Substitutions in a minibinder designed against carboxylesterase 2

The starting design is a 64-residue minibinder that lays a helix, several strands and their connecting loops against carboxylesterase 2 from Gammaproteobacteria. Nothing here is measured: the structures and all changes in binding are computed predictions.

Target sequence: MSEALEYITVDTAENPTHAVIWLHGLGADCHDFEGLVPQLGLANKAVRFVFPNAPIRPVTVNGGMQMRAWYDILEMSLDRKVDMDNIHESTAQIEAIIESLQEQGIASERTVMAGFSQGGVIAYQVALFGQYPLAGVMALSTYLADSESVPLAAESINRHVPILIHHGSFDPVVAPTLAGRARARLDEQGFSTEYQVYDMPHSVCPEQVGDIARWLAQRIV

Starting binder sequence: RRLRISFFKFLFPGAEYVYDEDDDTLYIYNYQPWSKTYYIYAAYYDDDIDAYHFELLYRERVED

Computed backbone of the complex, before any changes:
């Protein structure tokens, strides 16, 4: 199994009962979304936010440059060719964090998987192909690595998991059509999705932060 | 020189890019409004690993 990931945590109160694992995008790090936590209005909830660092790996489409990446991107086509072995490794590494949170008293059913861009692909993989039931999935400006492999919800340990899908309408990095295709495939397979597009590029906007806060409050009960 | 700003425009479209010819390093200054944080990244050739490397050098939260 792959090396344990380093991560930071931010607790909104003592003795957290819930967790949010939030995965950054290509080239970013564990601090990328750390500063968002105060804006989520969760001070009256006991939540452990976990922000892992992706391992440093060569990225083919960036000239083999060593950077923090959950998986290698082999081609920058619309359907984006990605290294599925890397995705499986990253998924296993995140599942080790879920296991650690359970040992700390936070059940996986009280854990939300969140990810932005590359991190969102891994969040999907954990929820759809992993071993742990989750409280929710936040898929931000992201896509499904392999839409055809998405299981039937009726056959999934996460058959009832709420899935939030947010995207920018003019995102030049991850085409908005990829979010629409992910939504369509997940709906076809019986998963429960909530989908919203914002007038922004590959980013997070203030209106979206408010919507994330409301959605997270519904998961953290 | 093989390091090009275009590799990063997809990742950091609003960032400022400064190439330092003296140390052969591309510096990337990116402000992230949702965290109110400035990030300074460096992309350079790392002799220890015999490859180009991208790393965070510095971050600073901007109050108010």
């Amino acid at each position: 199994m792959s090396e344990a990931l380093e991560y930071i945590t931010v607790d909104t109160a003592e003795n957290p009962t819930h967790a949010v694992i939030w995965l950054h995008g290509l080239g970013a790090d564990c601090h990328d979304f750390e500063g968002l936590v105060p804006q989520l209005g969760l001070a009256n909830k006991a939540v452990r936010f976990v922000f892992p660092n992706a391992p440093i790996r060569p990225v083919t489409v960036n000239g083999g440059m060593q950077m923090r990446a959950w998986y290698d991107i082999l081609e920058m086509s619309l359907d984006r060719k990605v290294d599925m072995d890397n995705i499986h490794e990253s998924t296993a590494q995140i599942e080790a964090i879920i296991e650690s949170l359970q040992e700390q008293g936070i059940a996986s059913e009280r854990t939300v998987m969140a990810g932005f861009s590359q991190g969102g692909v891994i969040a999907y993989q954990v929820a759809l192909f992993g071993q742990y039931p989750l409280a929710g999935v936040m898929a931000l400006s992201t896509y499904l690595a392999d839409s055809e492999s998405v299981p039937l919800a009726a056959e999934s340990i996460n058959r009832h998991v709420p899935i939030l899908i947010h995207h920018g309408s003019f995102d030049p990095v991850v085409a908005p059509t990829l979010a629409g295709r992910a939504r369509a495939r997940l709906d076809e397979q019986g998963f429960s999705t909530e989908y919203q597009v914002y007038d922004m590029p590959h980013s997070v906007c203030p209106e979206q932060v408010g919507d994330i806060a409301r959605w997270l409050a519904q998961r953290i009960v | 020189r093989r390091l090009r700003i275009s590799f990063f425009k997809f990742l950091f479209p609003g960032a400022e890019y400064v190439y330092d010819e003296d140390d052969d390093t591309l510096y990337i200054y990116n402000y992230q409004p949702w965290s109110k944080t400035y990030y300074i990244y460096a992309a350079y050739y790392d002799d220890d690993i015999d490859a180009y490397h991208f790393e965070l050098l510095y971050r600073e939260r901007v109050e108010d």

From the binder's helix, F7, F8, F10 and L11 rest on target N62, M65, V173 and L26, respectively. On the fourth strand, binder Y52 and F54 form backbone hydrogen bonds with target Q66, and binder R59 hydrogen-bonds to target H31. Binder Q32 and W34 both hydrogen-bond to target D32, and the W34 ring lies against target F33, S203 and V204. Each step is compared with the reference, the best design up to that point.

Introducing L56V gives tighter predicted binding. On the fourth strand, leucine only grazes target D29, whereas valine sits against it. Binder R59 also trades its hydrogen bond to target H31 for a salt bridge with D29. Valine's preference for strands and the new charge pair may both contribute. This variant becomes the reference.

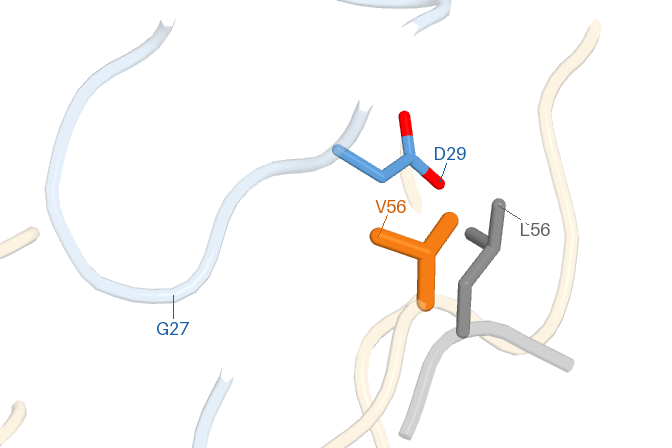
L56V beside target G27 and D29, with the old side chain in gray, the new one in orange and target residues in blue. The close-ups each come from a single predicted structure, whose polar contacts are dashed; some don't hold up in repeat predictions, and the text doesn't count them.

The F54L variant is modelled to bind about as well as the reference. Like phenylalanine, leucine contacts target G27, M65 and M67 and pairs its backbone with Q66, suggesting that an aromatic ring is dispensable in this setting. The substitution is not kept.

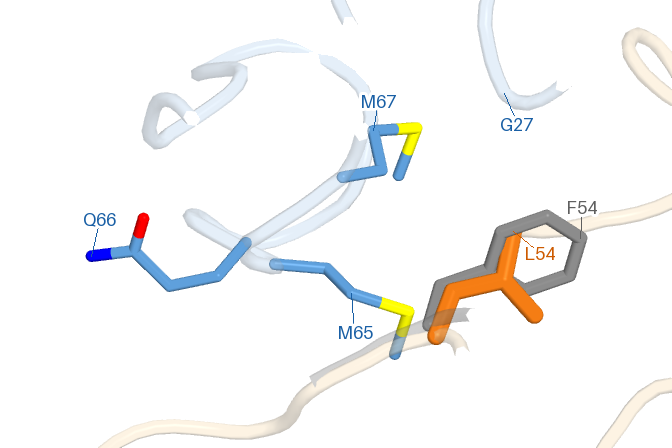
F54L with target G27, M65, Q66 and M67.

Predicted binding after Y41R is essentially unchanged. Tyrosine on the third strand only brushes target G27, and arginine makes similarly marginal contact with target G27 and D32, forming no salt bridge. The reference retains Y41.

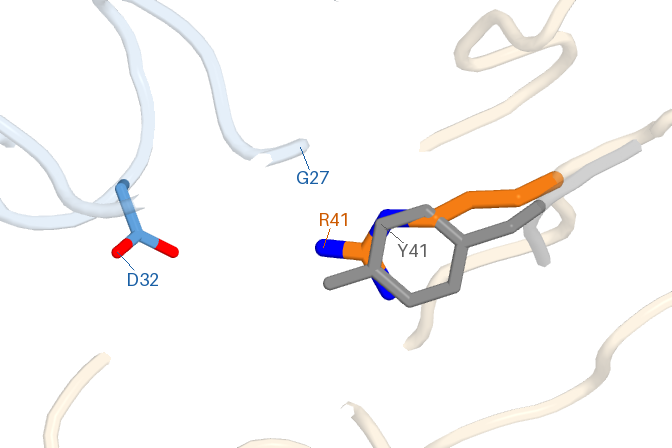
Y41R near target G27 and D32.

Versus the reference, F54Y is expected to be the weaker binder. The ring still meets target G27, M65 and M67 and adds a hydrogen bond to the G27 backbone, but the backbone pairing with Q66 disappears. Accommodating the hydroxyl may pull the strand out of alignment. F54 stays.

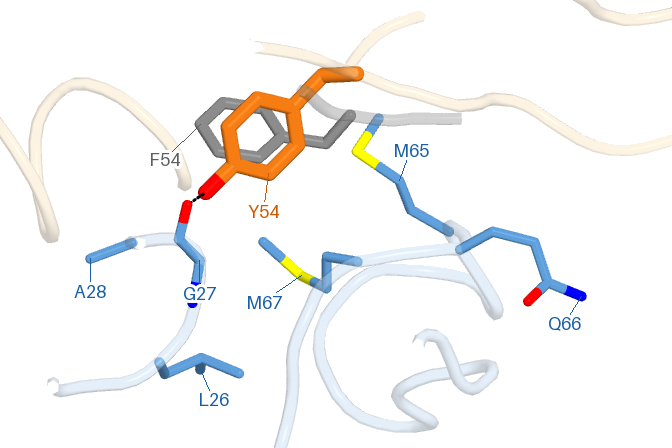
F54Y among target L26, G27, A28, M65, Q66 and M67.

With Y52W, computed binding holds steady. Tryptophan reproduces tyrosine's contact with target M65 and its backbone hydrogen bond to Q66. The larger ring finds no additional partner and is not adopted.

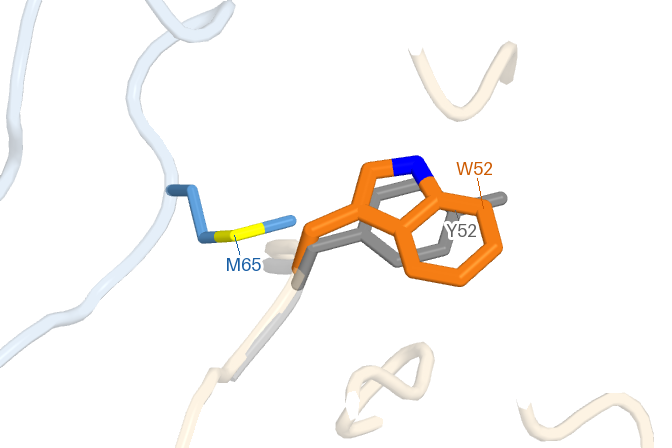
Y52W next to target M65.

The W34F+V56L variant is predicted to be a far worse binder than the reference. Beforehand, loop residue W34 contacts target F33, S203 and V204, and binder V56 contacts target D29. The variant cannot be placed reliably on the target, so its contacts are unknown. It shrinks the loop's ring and undoes the earlier valine substitution, but this step cannot apportion the loss. Neither change is kept.

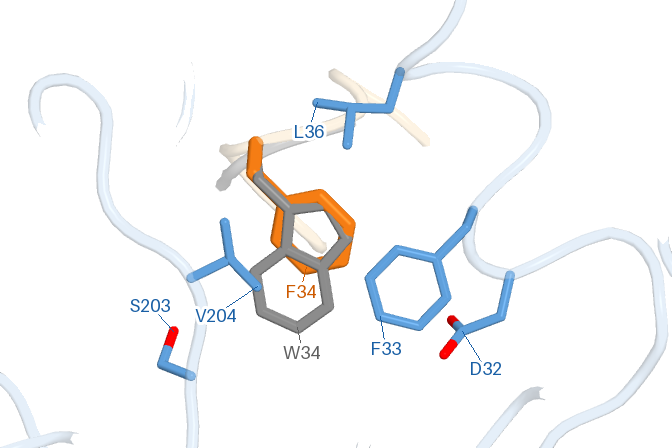
W34F with target D32, F33, L36, S203 and V204.

Modelled binding after W34Q is sharply reduced, and again no dependable binding geometry emerges. Glutamine is polar and flexible, and probably cannot replace the broad indole surface against target F33 and V204. Because this substitution stands alone, it points to binder W34 as an anchor, and the reference keeps it.

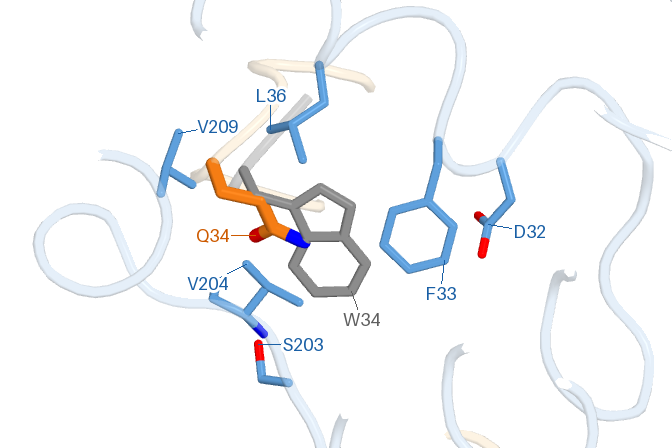
W34Q with target D32, F33, L36, S203, V204 and V209.

Compared with the reference, F8L+W34F is expected to bind about equally well. Leucine in the helix preserves the contact with target M65, while phenylalanine retains only V204 among tryptophan's target partners. New contacts, from binder R4 to target G63 and binder Y39 to target D32, may compensate. The pair is not carried forward.

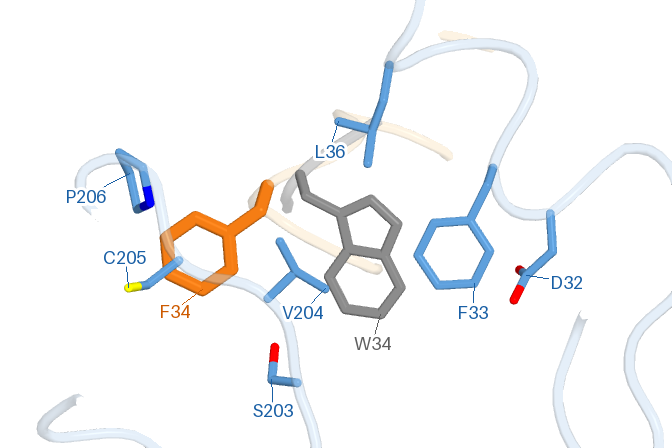
W34F with target D32, F33, L36, S203, V204, C205 and P206.

Introducing Y52R tightens predicted binding. Arginine lies against target M65 and keeps the backbone hydrogen bond to Q66, just as tyrosine and tryptophan do, so the contacts do not explain the gain. Longer-range attraction to an acidic target is one possibility. R52 joins V56 in the reference.

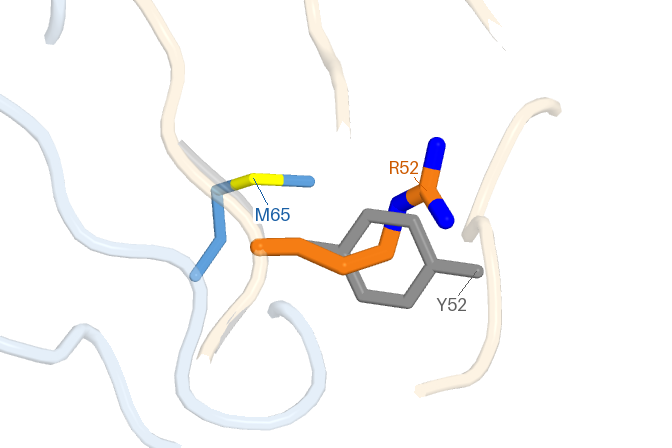
Y52R next to target M65.

The R59S variant is modelled as a worse binder than the reference. Arginine on the fourth strand forms a salt bridge with target D29 and leans on H31, whereas the short, neutral serine loses the bridge and scarcely reaches H31. Contacts gained elsewhere with target D32 and G35 apparently do not make up the difference. R59 is retained.

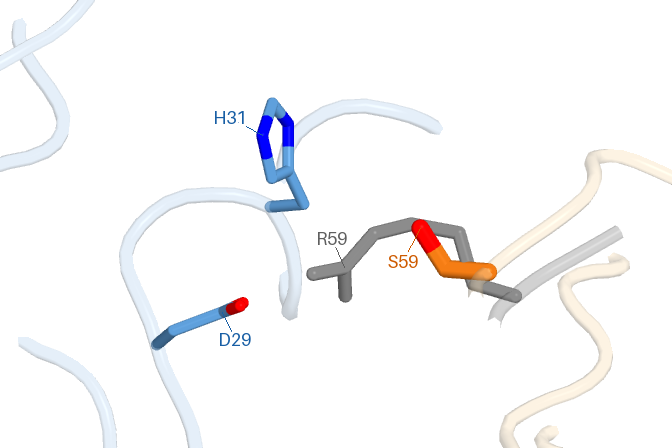
R59S near target D29 and H31.

Computed binding after L11P+F54Q is reduced. Proline still touches target L26, as leucine does, but tends to distort helices, and neighbouring binder F7 and F8 lose contacts while F10 and F12 gain some. Glutamine keeps target M65 and Q66 and hydrogen-bonds to the G27 backbone, but gives up close packing with G27 and M67. Either a disturbed helix or lost nonpolar surface could be responsible, and both substitutions are dropped.

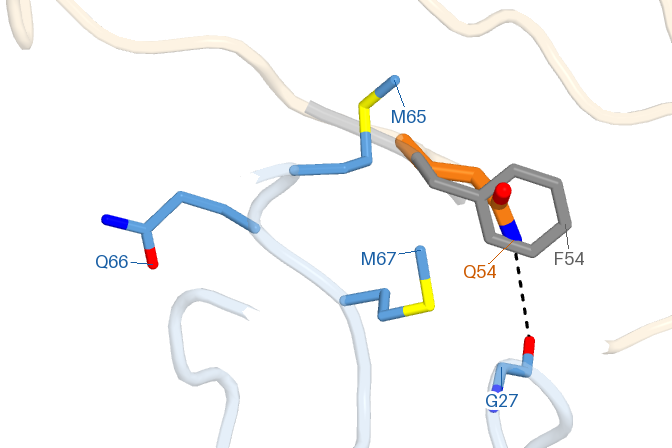
F54Q with target G27, M65, Q66 and M67.

Versus the reference, Q32K is predicted to be the stronger binder. On the second strand, glutamine's hydrogen bond to target D32 becomes a lysine salt bridge, a plausible advantage beside a carboxylate. The adjacent binder loop also gains contacts, W34 with target D32 and S35 with target D32 and F33, although binder R59 loses its bridge to target D29. K32 enters the reference.

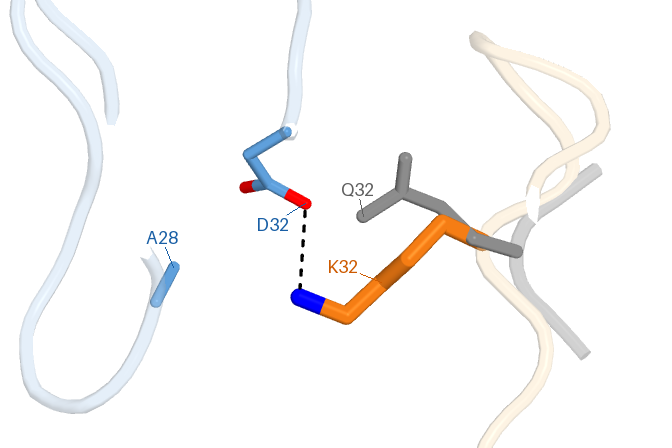
Q32K beside target A28 and D32.

Introducing Y41R+F54L gives much looser predicted binding. Position 41 goes from marginal contact to no consistent contact, and leucine at 54 keeps only target M67, losing G27, M65 and the backbone pairing with Q66. Each substitution alone is neutral in an earlier reference, so the loss may arise from their combination or from the R52 and K32 now present. The reference is unchanged.

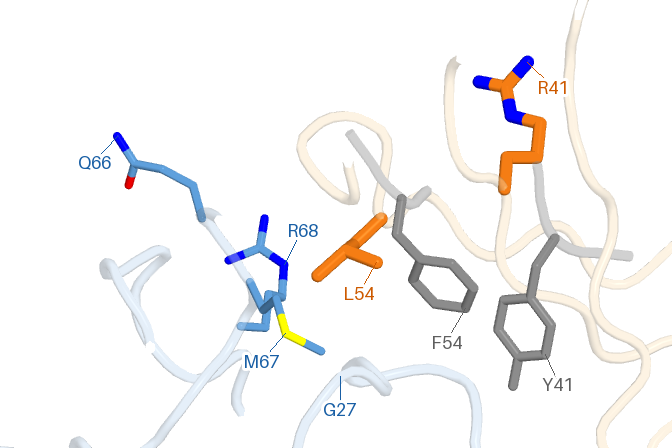
Y41R+F54L with target G27, Q66, M67 and R68, the old binder laid onto the new pose.

The F8L+W34F pair, applied to the current reference, yields a worse binder in the model. Leucine now only skims target M65, where F8 sits closely. Phenylalanine at 34 contacts target F33, L36 and V204 but lacks the indole NH, and the hydrogen bonds from binder positions 34 and 35 to the target D32 backbone both vanish. The loop is more engaged in this reference and may have more to lose than when the same pair is neutral. F8 and W34 remain.

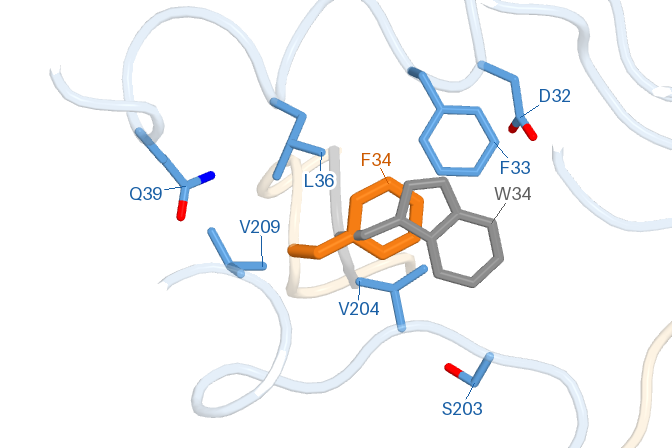
W34F with target D32, F33, L36, Q39, S203, V204 and V209.

Predicted binding after F7L+F54M is improved. In the helix, leucine gives up phenylalanine's contacts with target L26 and V61 but stays against N62, to which its backbone now hydrogen-bonds. Methionine preserves all the contacts of F54, while binder L11, F12 and Y39 gain contacts with target M67, G27 and H31, respectively. Slimmer nonpolar side chains may let their neighbours settle closer, though neither substitution can be credited alone. Both are carried forward.

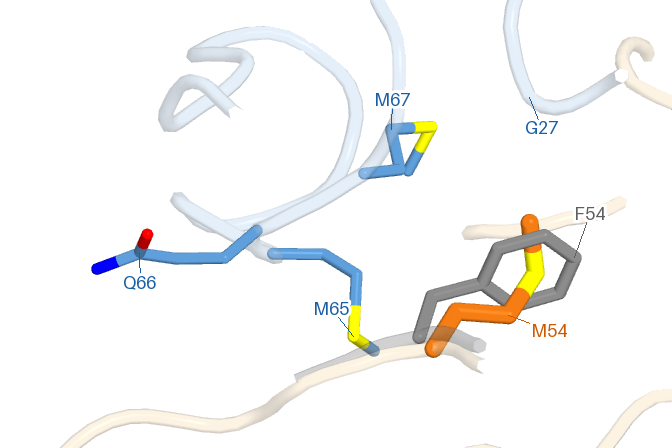
F54M with target G27, M65, Q66 and M67.

Against this reference, S35T is expected to be the weaker binder. Serine in the loop hydrogen-bonds to the target D32 backbone and touches F33 and G35, whereas threonine keeps only G35. Binder W34 also loses its packing against target D32, suggesting that the added methyl group crowds a close-fitting loop. S35 is retained.

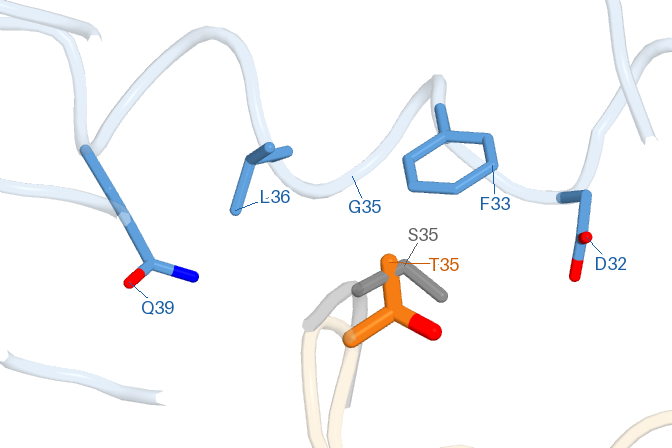
S35T with target D32, F33, G35, L36 and Q39.

The best design overall carries F7L+Q32K+Y52R+F54M+L56V. It is predicted to bind far better than the starting design, and its interface is modelled with confidence.

Final binder sequence: RRLRISLFKFLFPGAEYVYDEDDDTLYIYNYKPWSKTYYIYAAYYDDDIDARHMEVLYRERVED

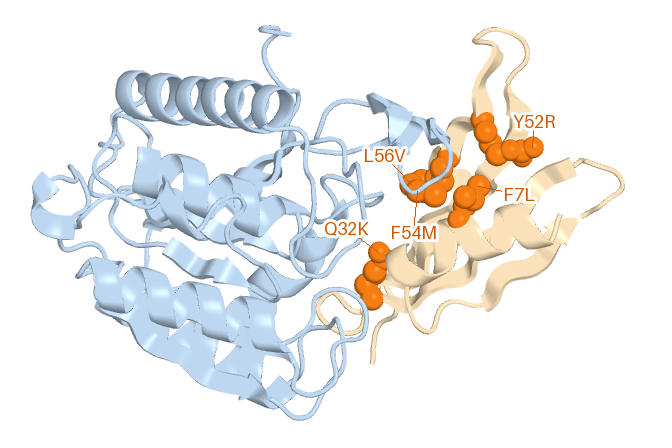
The whole final complex, with the target in pale blue, the binder in pale orange and side chains that differ from the start as orange spheres.

The predictions favor a binder that covers two largely nonpolar patches and brings positive charge to the nearby aspartates. At target G27, M65 and M67, they favor a nonpolar residue at binder position 54, best seen as methionine together with L7, supported by F8 and L11 from the helix. The backbones of binder positions 52 and 54 pair with target Q66, with arginine preferred at 52. At target F33 and V204, they favor the large ring of binder W34 followed by the small, hydrogen-bonding S35. Around target D29, H31 and D32, they favor lysine at binder position 32, compact valine at 56 and arginine at 59.

The predictions disfavor glutamine at binder position 34, threonine at 35, tyrosine at 54, serine at 59, and a helix proline combined with glutamine at 54. They also caution against assuming that a neutral substitution stays neutral once other positions change.